Biochemist: The target is an inhibitor I9 domain-containing protein from Sordariomycetes.

Target sequence: MPTYIVTCKDDASPEQVESAKQHAKDQGGKITHEYSLIKGFAVEYPSDAVQTLESHEHVKAVEADQEVRTQ

Starting nanobody, numbered sequentially along the chain: QVQLVESGGGMVQPGGSLRLSCAASGFISDIHMESWVRRAPGKGPEWVSTIFIRSGFISYADSVKGRFTISRDNAKNTLYLQMNSLKPEDTALYYCATEDAYHHHAEDHWGQGTQVTVSS

The predicted pose of the binder on its target:
Amino acid sequence: MPTYIVTCKDDASPEQVESAKQHAKDQGGKITHEYSLIKGFAVEYPSDAVQTLESHEHVKAVEADQEVRTQ
Amino acid sequence: QVQLVESGGGMVQPGGSLRLSCAASGFISDIHMESWVRRAPGKGPEWVSTIFIRSGFISYADSVKGRFTISRDNAKNTLYLQMNSLKPEDTALYYCATEDAYHHHAEDHWGQGTQVTVSS
């Protein structure tokens, strides 16, 4: 499963950030990192289900955590 | 140990521009993120912007989106924040910070901050 960076809306409460993390886990995602400097987390998540995460009411953005340069 | 040194702060009129720099030295992980966080007088920290070094993914706080641009020079290990259309509410001590690859924030690294004052 690819890793995605999920950022939550600026006005998201800690409980709302937890709600987004729980949603990702309920869909079979695995949280790989919980950020302290930004409201967000990294998650291994099914690529065909990423829309369910992007559409979550407290999520601002979902981006693939992949190197932009050729490996 | 990573060390972070901010510079480029100053006094500017509303509508003005500043560019902040954050020079990083020491051992830098290939996988980490770098952020700008600001603290206005009497307020707690407010996240401003983050860049993820490996992917180049960038996120902004809504309050600065469209006015601030984060960027990085990987060869110099230097983070930048271009601040345009500055407002009095942007007045704060601006820190650069990084978070290591572990899943907890026990190893946050912060600079000393650079002051930005927006006043007529």
């Amino acid at each position: 499963m690819p890793t995605y960076i999920v950022t939550c809306k600026d006005d998201a409460s800690p409980e709302q950030v937890e709600s987004a993390k729980q949603h990702a886990k309920d869909q079979g995602g695995k949280i790989t990192h919980e950020y302290s400097l930004i409201k967000g987390f990294a998650v291994e998540y099914p690529s065909d289900a990423v829309q369910t995460l992007e559409s979550h009411e407290h999520v601002k953005a979902v981006e693939a955590d992949q190197e932009v340069r050729t490996q | 140990q990573v060390q972070l040194v901010e510079s480029g702060g100053g006094m500017v009129q509303p509508g003005g521009s500043l560019r902040l720099s954050c020079a990083a030295s020491g051992f830098i992980s290939d996988i980490h993120m770098e952020s700008w966080v600001r603290r206005a007088p009497g307020k707690g920290p407010e996240w401003v912007s983050t860049i993820f070094i490996r992917s180049g993914f960038i996120s902004y706080a809504d309050s600065v989106k469209g006015r601030f641009t984060i960027s990085r020079d990987n060869a110099k290990n230097t983070l930048y924040l271009q601040m345009n259309s500055l407002k009095p509410e942007d007045t704060a001590l601006y820190y650069c910070a990084t978070e290591d690859a572990y899943h907890h924030h026990a190893e946050d690294h912060w600079g000393q901050g650079t002051q930005v004052t927006v006043s007529s």

Structural biologist: All structures and binding effects here are model predictions, so experiments might disagree.

Biochemist: The first trial is T50F in the binder's CDR2, where threonine grazes target I38. Which direction does binding move?

Structural biologist: Downward, by prediction. No reliable binding pose emerges, perhaps because the ring is too bulky for this spot.

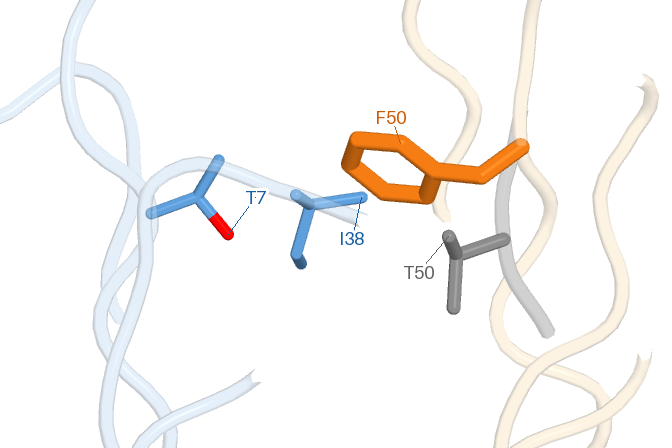
T50F beside target T7 and I38, with the old side chain gray, the new one orange and target residues blue. The close-ups each come from a single predicted structure, whose polar contacts are dashed; a bond that most other predictions lack is treated as absent in the text.

Biochemist: In CDR1, M33 rests against target Y35, L37 and I38. Does M33L reduce affinity?

Structural biologist: No, predicted affinity stays about level, so the incumbent remains. Leucine keeps target Y35 and L37 but loses I38. Binder T50 and E99 gain packing on target I38 and S36, respectively, which may compensate.

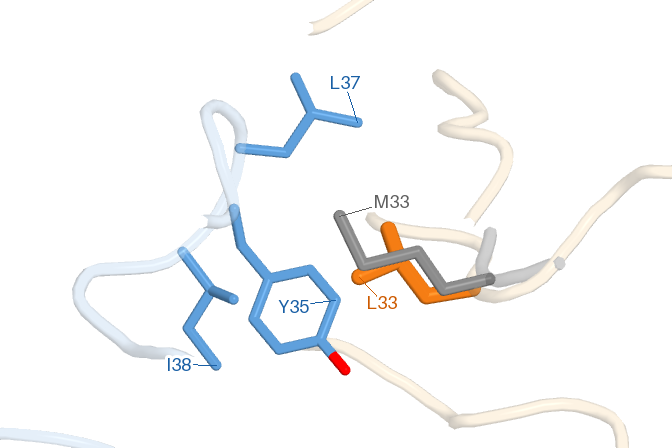
M33L with target Y35, L37 and I38.

Biochemist: Binder S35 sits against target L37, and H103 in CDR3 brushes target H33. With S35Y and H103F together, should we expect improvement?

Structural biologist: No, expect a decline. The model cannot place this variant confidently. Tyrosine may crowd target L37, but neither mutation is tested alone.

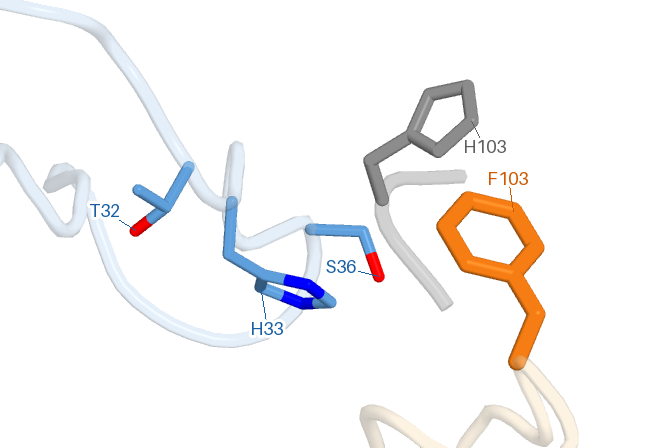
H103F overlaid on the earlier design's pose, near target T32, H33 and S36.

Biochemist: F57 in CDR2 lies against target I5 and E63. What happens to binding with F57Q?

Structural biologist: It likely goes down, and the pose becomes uncertain. A flexible polar amide probably substitutes poorly for a broad ring against the nonpolar I5.

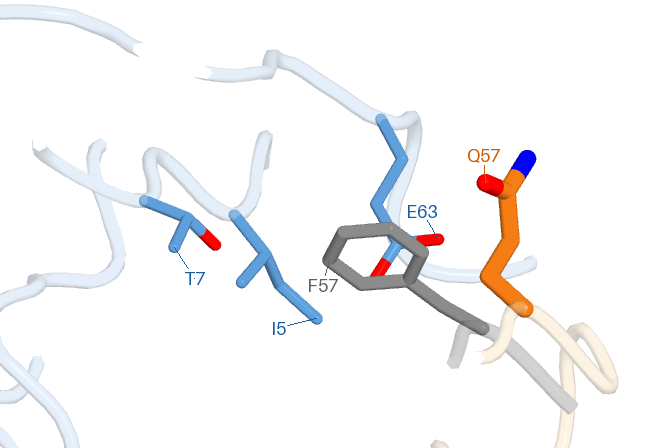
F57Q with target I5, T7 and E63.

Biochemist: Nearby, binder S55 skims target I5, A64, D65, Q66 and V68. Does the S55E variant hold on more tightly?

Structural biologist: Seemingly not; its predicted grip loosens, with no convincing pose. The added negative charge may be unwelcome beside target D65.

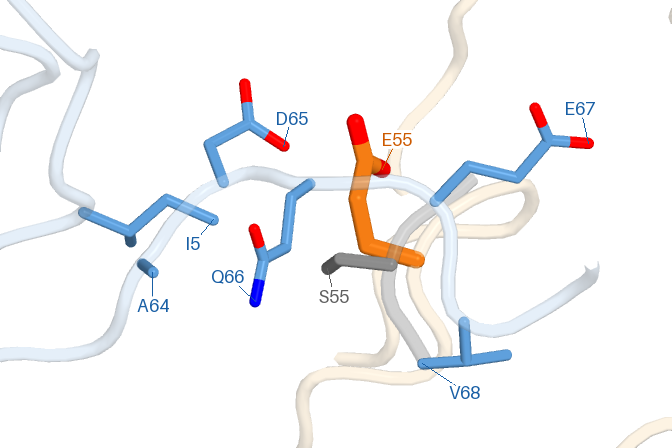
S55E overlaid on the earlier design's pose, near target I5 and A64 through V68.

Biochemist: F52 in CDR2 presses against target I5 and Y35. Does F52M outperform the incumbent at binding?

Structural biologist: No, it is predicted to underperform, and its placement is unclear. Methionine is also hydrophobic, so the flat ring's shape may matter.

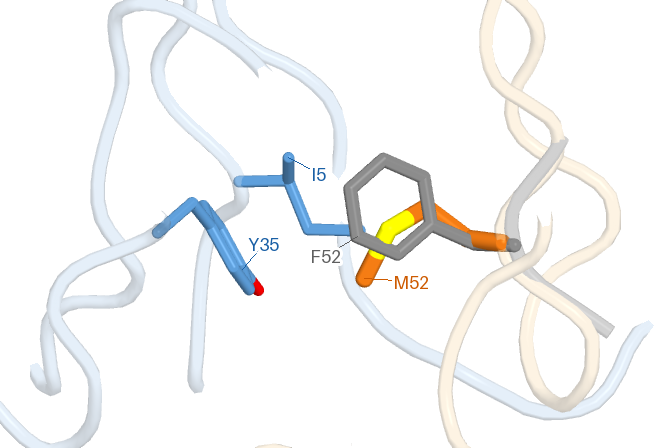
F52M overlaid on the earlier design's pose, near target I5 and Y35.

Biochemist: F52Y alters that same ring against target I5 and Y35. Which way does binding move?

Structural biologist: Downward in the model, again without a dependable pose. The hydroxyl may be hard to fit or bury, which together with methionine suggests a site closely matched to phenylalanine.

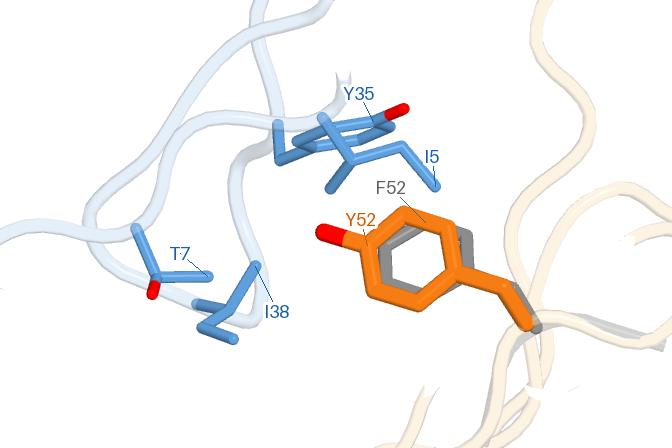
F52Y overlaid on the earlier design's pose, near target I5, T7, Y35 and I38.

Biochemist: Back at binder S55, with its faint contacts around target A64, does S55N reduce affinity?

Structural biologist: No, it raises predicted affinity and becomes the incumbent. Asparagine hydrogen-bonds to the backbone of target A64, and binder E99 gains packing on target S36. The amide probably reaches farther than serine without bringing glutamate's charge.

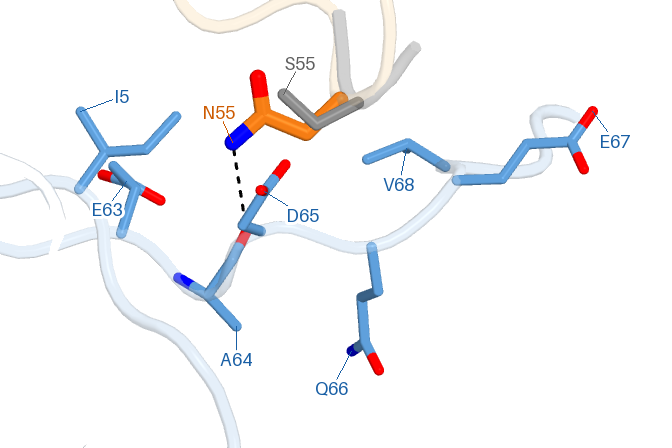
S55N with target I5 and E63 through V68.

Biochemist: H32 in CDR1 leans on target Y35 and hydrogen-bonds to it. If we introduce H32R, should the binder improve?

Structural biologist: No, expect a decline. Arginine finds no lasting target contact, so it apparently gives up histidine's interactions without replacing them.

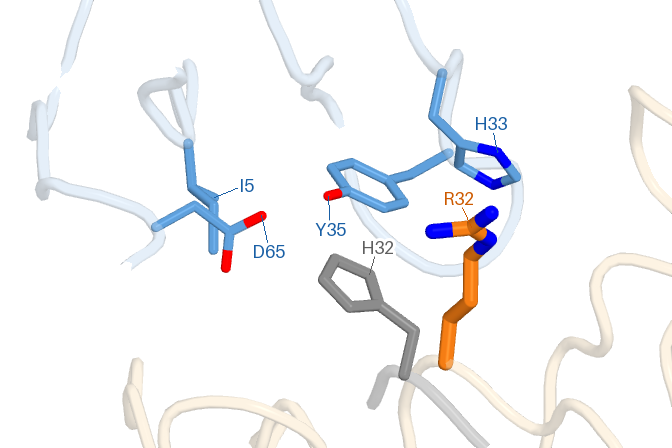
H32R with target I5, H33, Y35 and D65.

Biochemist: M33L returns, now alongside N55, replacing the methionine against target Y35, L37 and I38. What happens to binding?

Structural biologist: It likely goes up, and the mutation is kept. Leucine holds target Y35 and L37, while binder F52 picks up target I38. The branched side chain may let its neighbours settle better, though the contacts don't explain why the benefit appears only with N55.

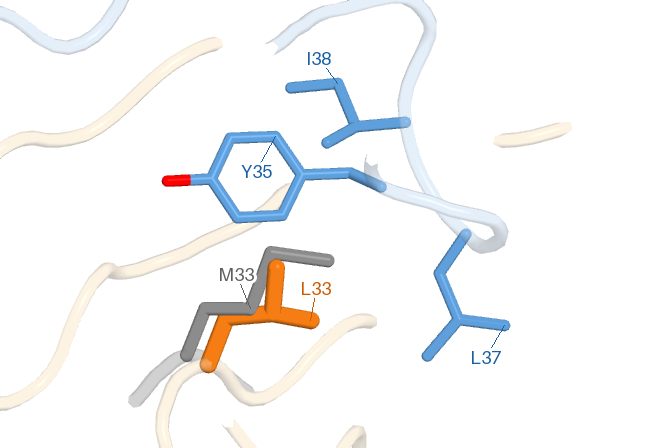
M33L with target Y35, L37 and I38.

Biochemist: Binder S35 abuts target L37. Does the S35L variant hold on more tightly?

Structural biologist: Seemingly not; its modelled grip loosens sharply, and no trustworthy pose remains. As with the tyrosine variant, a larger side chain may take up room that target L37 needs.

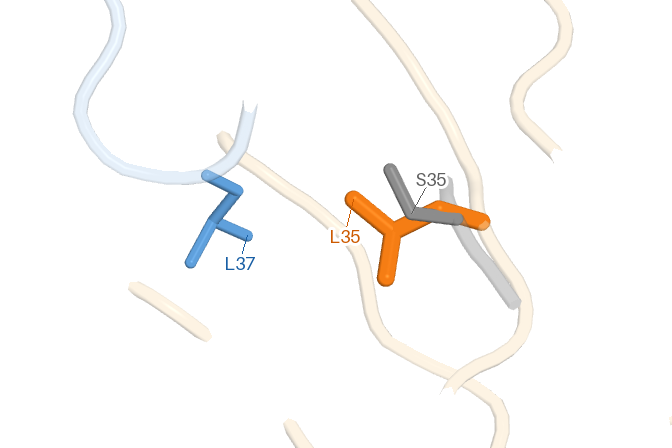
S35L with target L37.

Biochemist: This trial pairs L33D with E99T. Binder L33 contacts target Y35 and L37. E99, in CDR3, lies along target Y35, S36 and L37, hydrogen-bonding to the S36 side chain and the S36 and L37 backbone. Does the pair outperform the incumbent?

Structural biologist: No, it is predicted to underperform badly. Binder D33 only grazes target Y35, and T99 only target H33. Binder H32 and H103 gain contacts with target H33, and binder H104 a backbone hydrogen bond with target E34. These apparently cannot replace the lost packing and hydrogen bonds, though the mutations' effects cannot be separated.

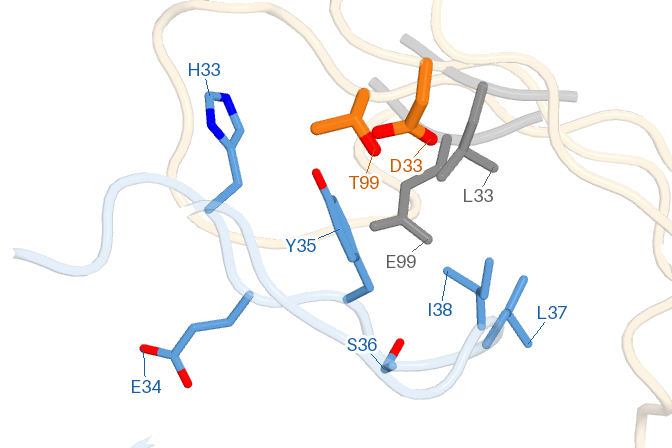
L33D and E99T with target H33 through I38.

Biochemist: Binder N55 hydrogen-bonds to the backbone of target A64. Which direction does binding move with N55I?

Structural biologist: Nowhere; the prediction stays about flat, and asparagine is retained. Isoleucine nestles against target I5, D65 and Q66, so packing can apparently stand in for the hydrogen bond.

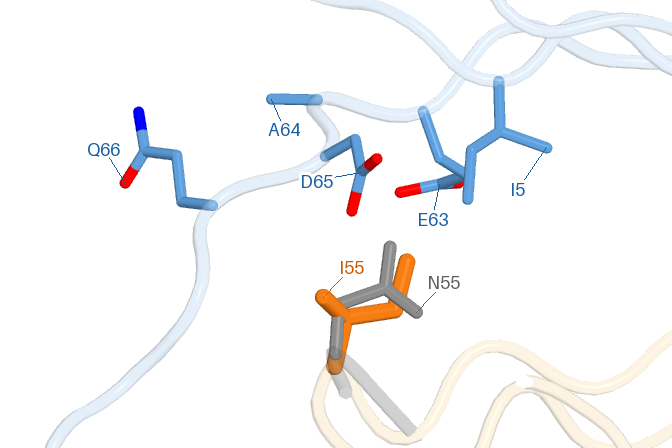
N55I with target I5 and E63 through Q66.

Biochemist: Binder F57 now covers target I5, T7 and E63, while H105 in CDR3 has no stable contact. Does F57L with H105A reduce affinity?

Structural biologist: Yes, predicted affinity falls greatly. Leucine keeps only target E63, alanine makes no lasting contact, and binder A101 loses its backbone hydrogen bond to target H33. A need for the ring would fit F57Q, but H105A might also disturb CDR3.

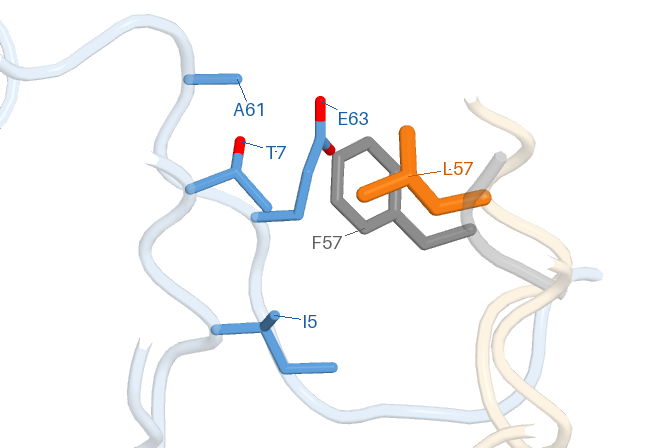
F57L with target I5, T7, A61 and E63.

Biochemist: Binder H32 packs and hydrogen-bonds with target Y35, while D108 in CDR3 hydrogen-bonds to target S36 and touches L37. With H32R and D108V together, should we expect improvement?

Structural biologist: Yes, improvement is expected, and both carry forward. Arginine merely brushes target D65, and valine rests on target L37. Binder E99 trades its hydrogen bond to the target S36 side chain for one to H33, which binder A101 releases. Valine may suit the nonpolar L37 better than aspartate does. H32R alone is unfavorable in an earlier background, but D108V is never isolated, so the credit stays with the pair.

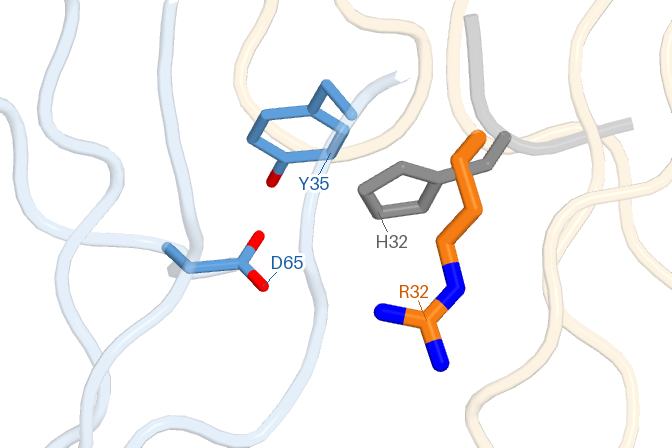
H32R with target Y35 and D65.

Biochemist: A106 in CDR3 lightly touches target H33, E34 and S36. What happens to binding with A106V?

Structural biologist: It likely stays put, so the incumbent stands. Valine meets target H33, and binder D62 gains a salt bridge with target K60. The contacts don't explain the lack of benefit.

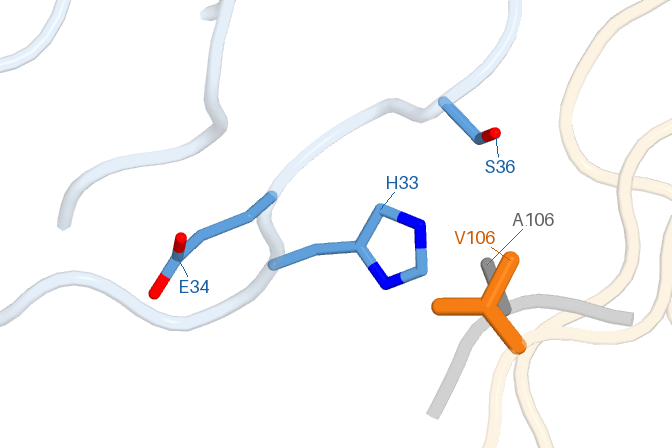
A106V with target H33, E34 and S36.

Biochemist: Binder L33 still contacts target Y35 and L37, while E99 lies along that stretch, hydrogen-bonding to its backbone and to target H33. Does a variant with L33Y and E99W hold on more tightly?

Structural biologist: Seemingly not; its computed grip is far looser, with no credible pose. The large rings may crowd this target loop, and tryptophan cannot accept hydrogen bonds as glutamate does. Either mutation could be responsible.

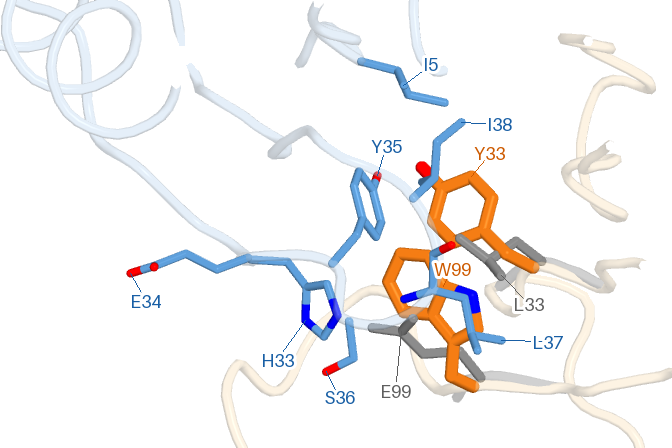
L33Y and E99W overlaid on the earlier design's pose, near target I5 and H33 through I38.

Biochemist: I58 in CDR2 has no persistent target contact. Does I58K outperform the incumbent?

Structural biologist: No, they are predicted to perform alike, and isoleucine stays. Lysine doesn't engage the target either, probably because this side chain lies outside the interface.

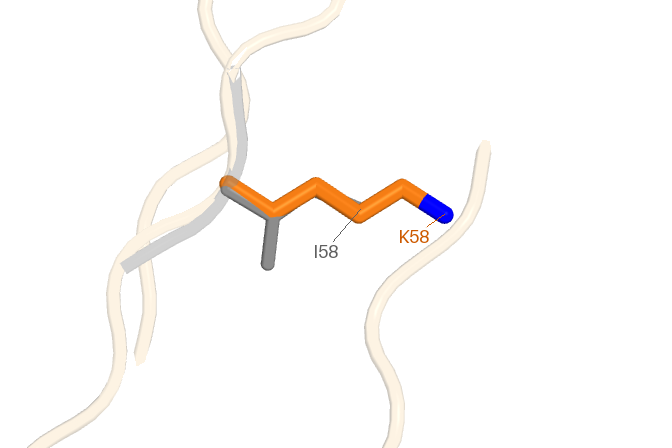
I58K, with no target residue near enough to be drawn.

Biochemist: Which design comes out best overall?

Structural biologist: The one carrying H32R, M33L, S55N and D108V. It is predicted to bind far better than the start, with moderate confidence in its interface.

Final sequence: QVQLVESGGGMVQPGGSLRLSCAASGFISDIRLESWVRRAPGKGPEWVSTIFIRNGFISYADSVKGRFTISRDNAKNTLYLQMNSLKPEDTALYYCATEDAYHHHAEVHWGQGTQVTVSS

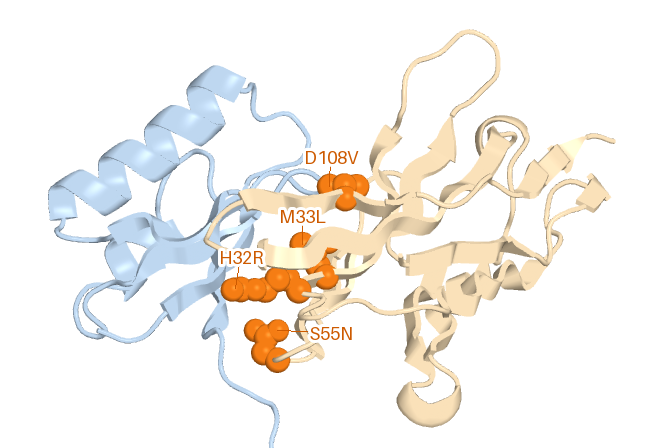
The final complex, with the target pale blue, the binder pale orange and side chains that differ from the start as orange spheres.

Biochemist: What does this target want from a binder?

Structural biologist: The predictions favor close, largely nonpolar packing around target Y35, L37 and I38. Binder L33, S35, A97, V108 and W110 surround target L37, while binder W47, T50 and F52 meet I38. Along the target's strands, the model prefers phenylalanine at binder positions 52 and 57. It also favors keeping binder E99, which hydrogen-bonds to target H33 and the backbone of S36 and L37, although that position changes only in pairs. Binder position 55 suits an uncharged side chain larger than serine, either asparagine or isoleucine.

The predictions argue against bulk at binder positions 35 and 50, negative charge at 55, replacing either phenylalanine, and swapping 33 and 99 together for short polar or large aromatic residues.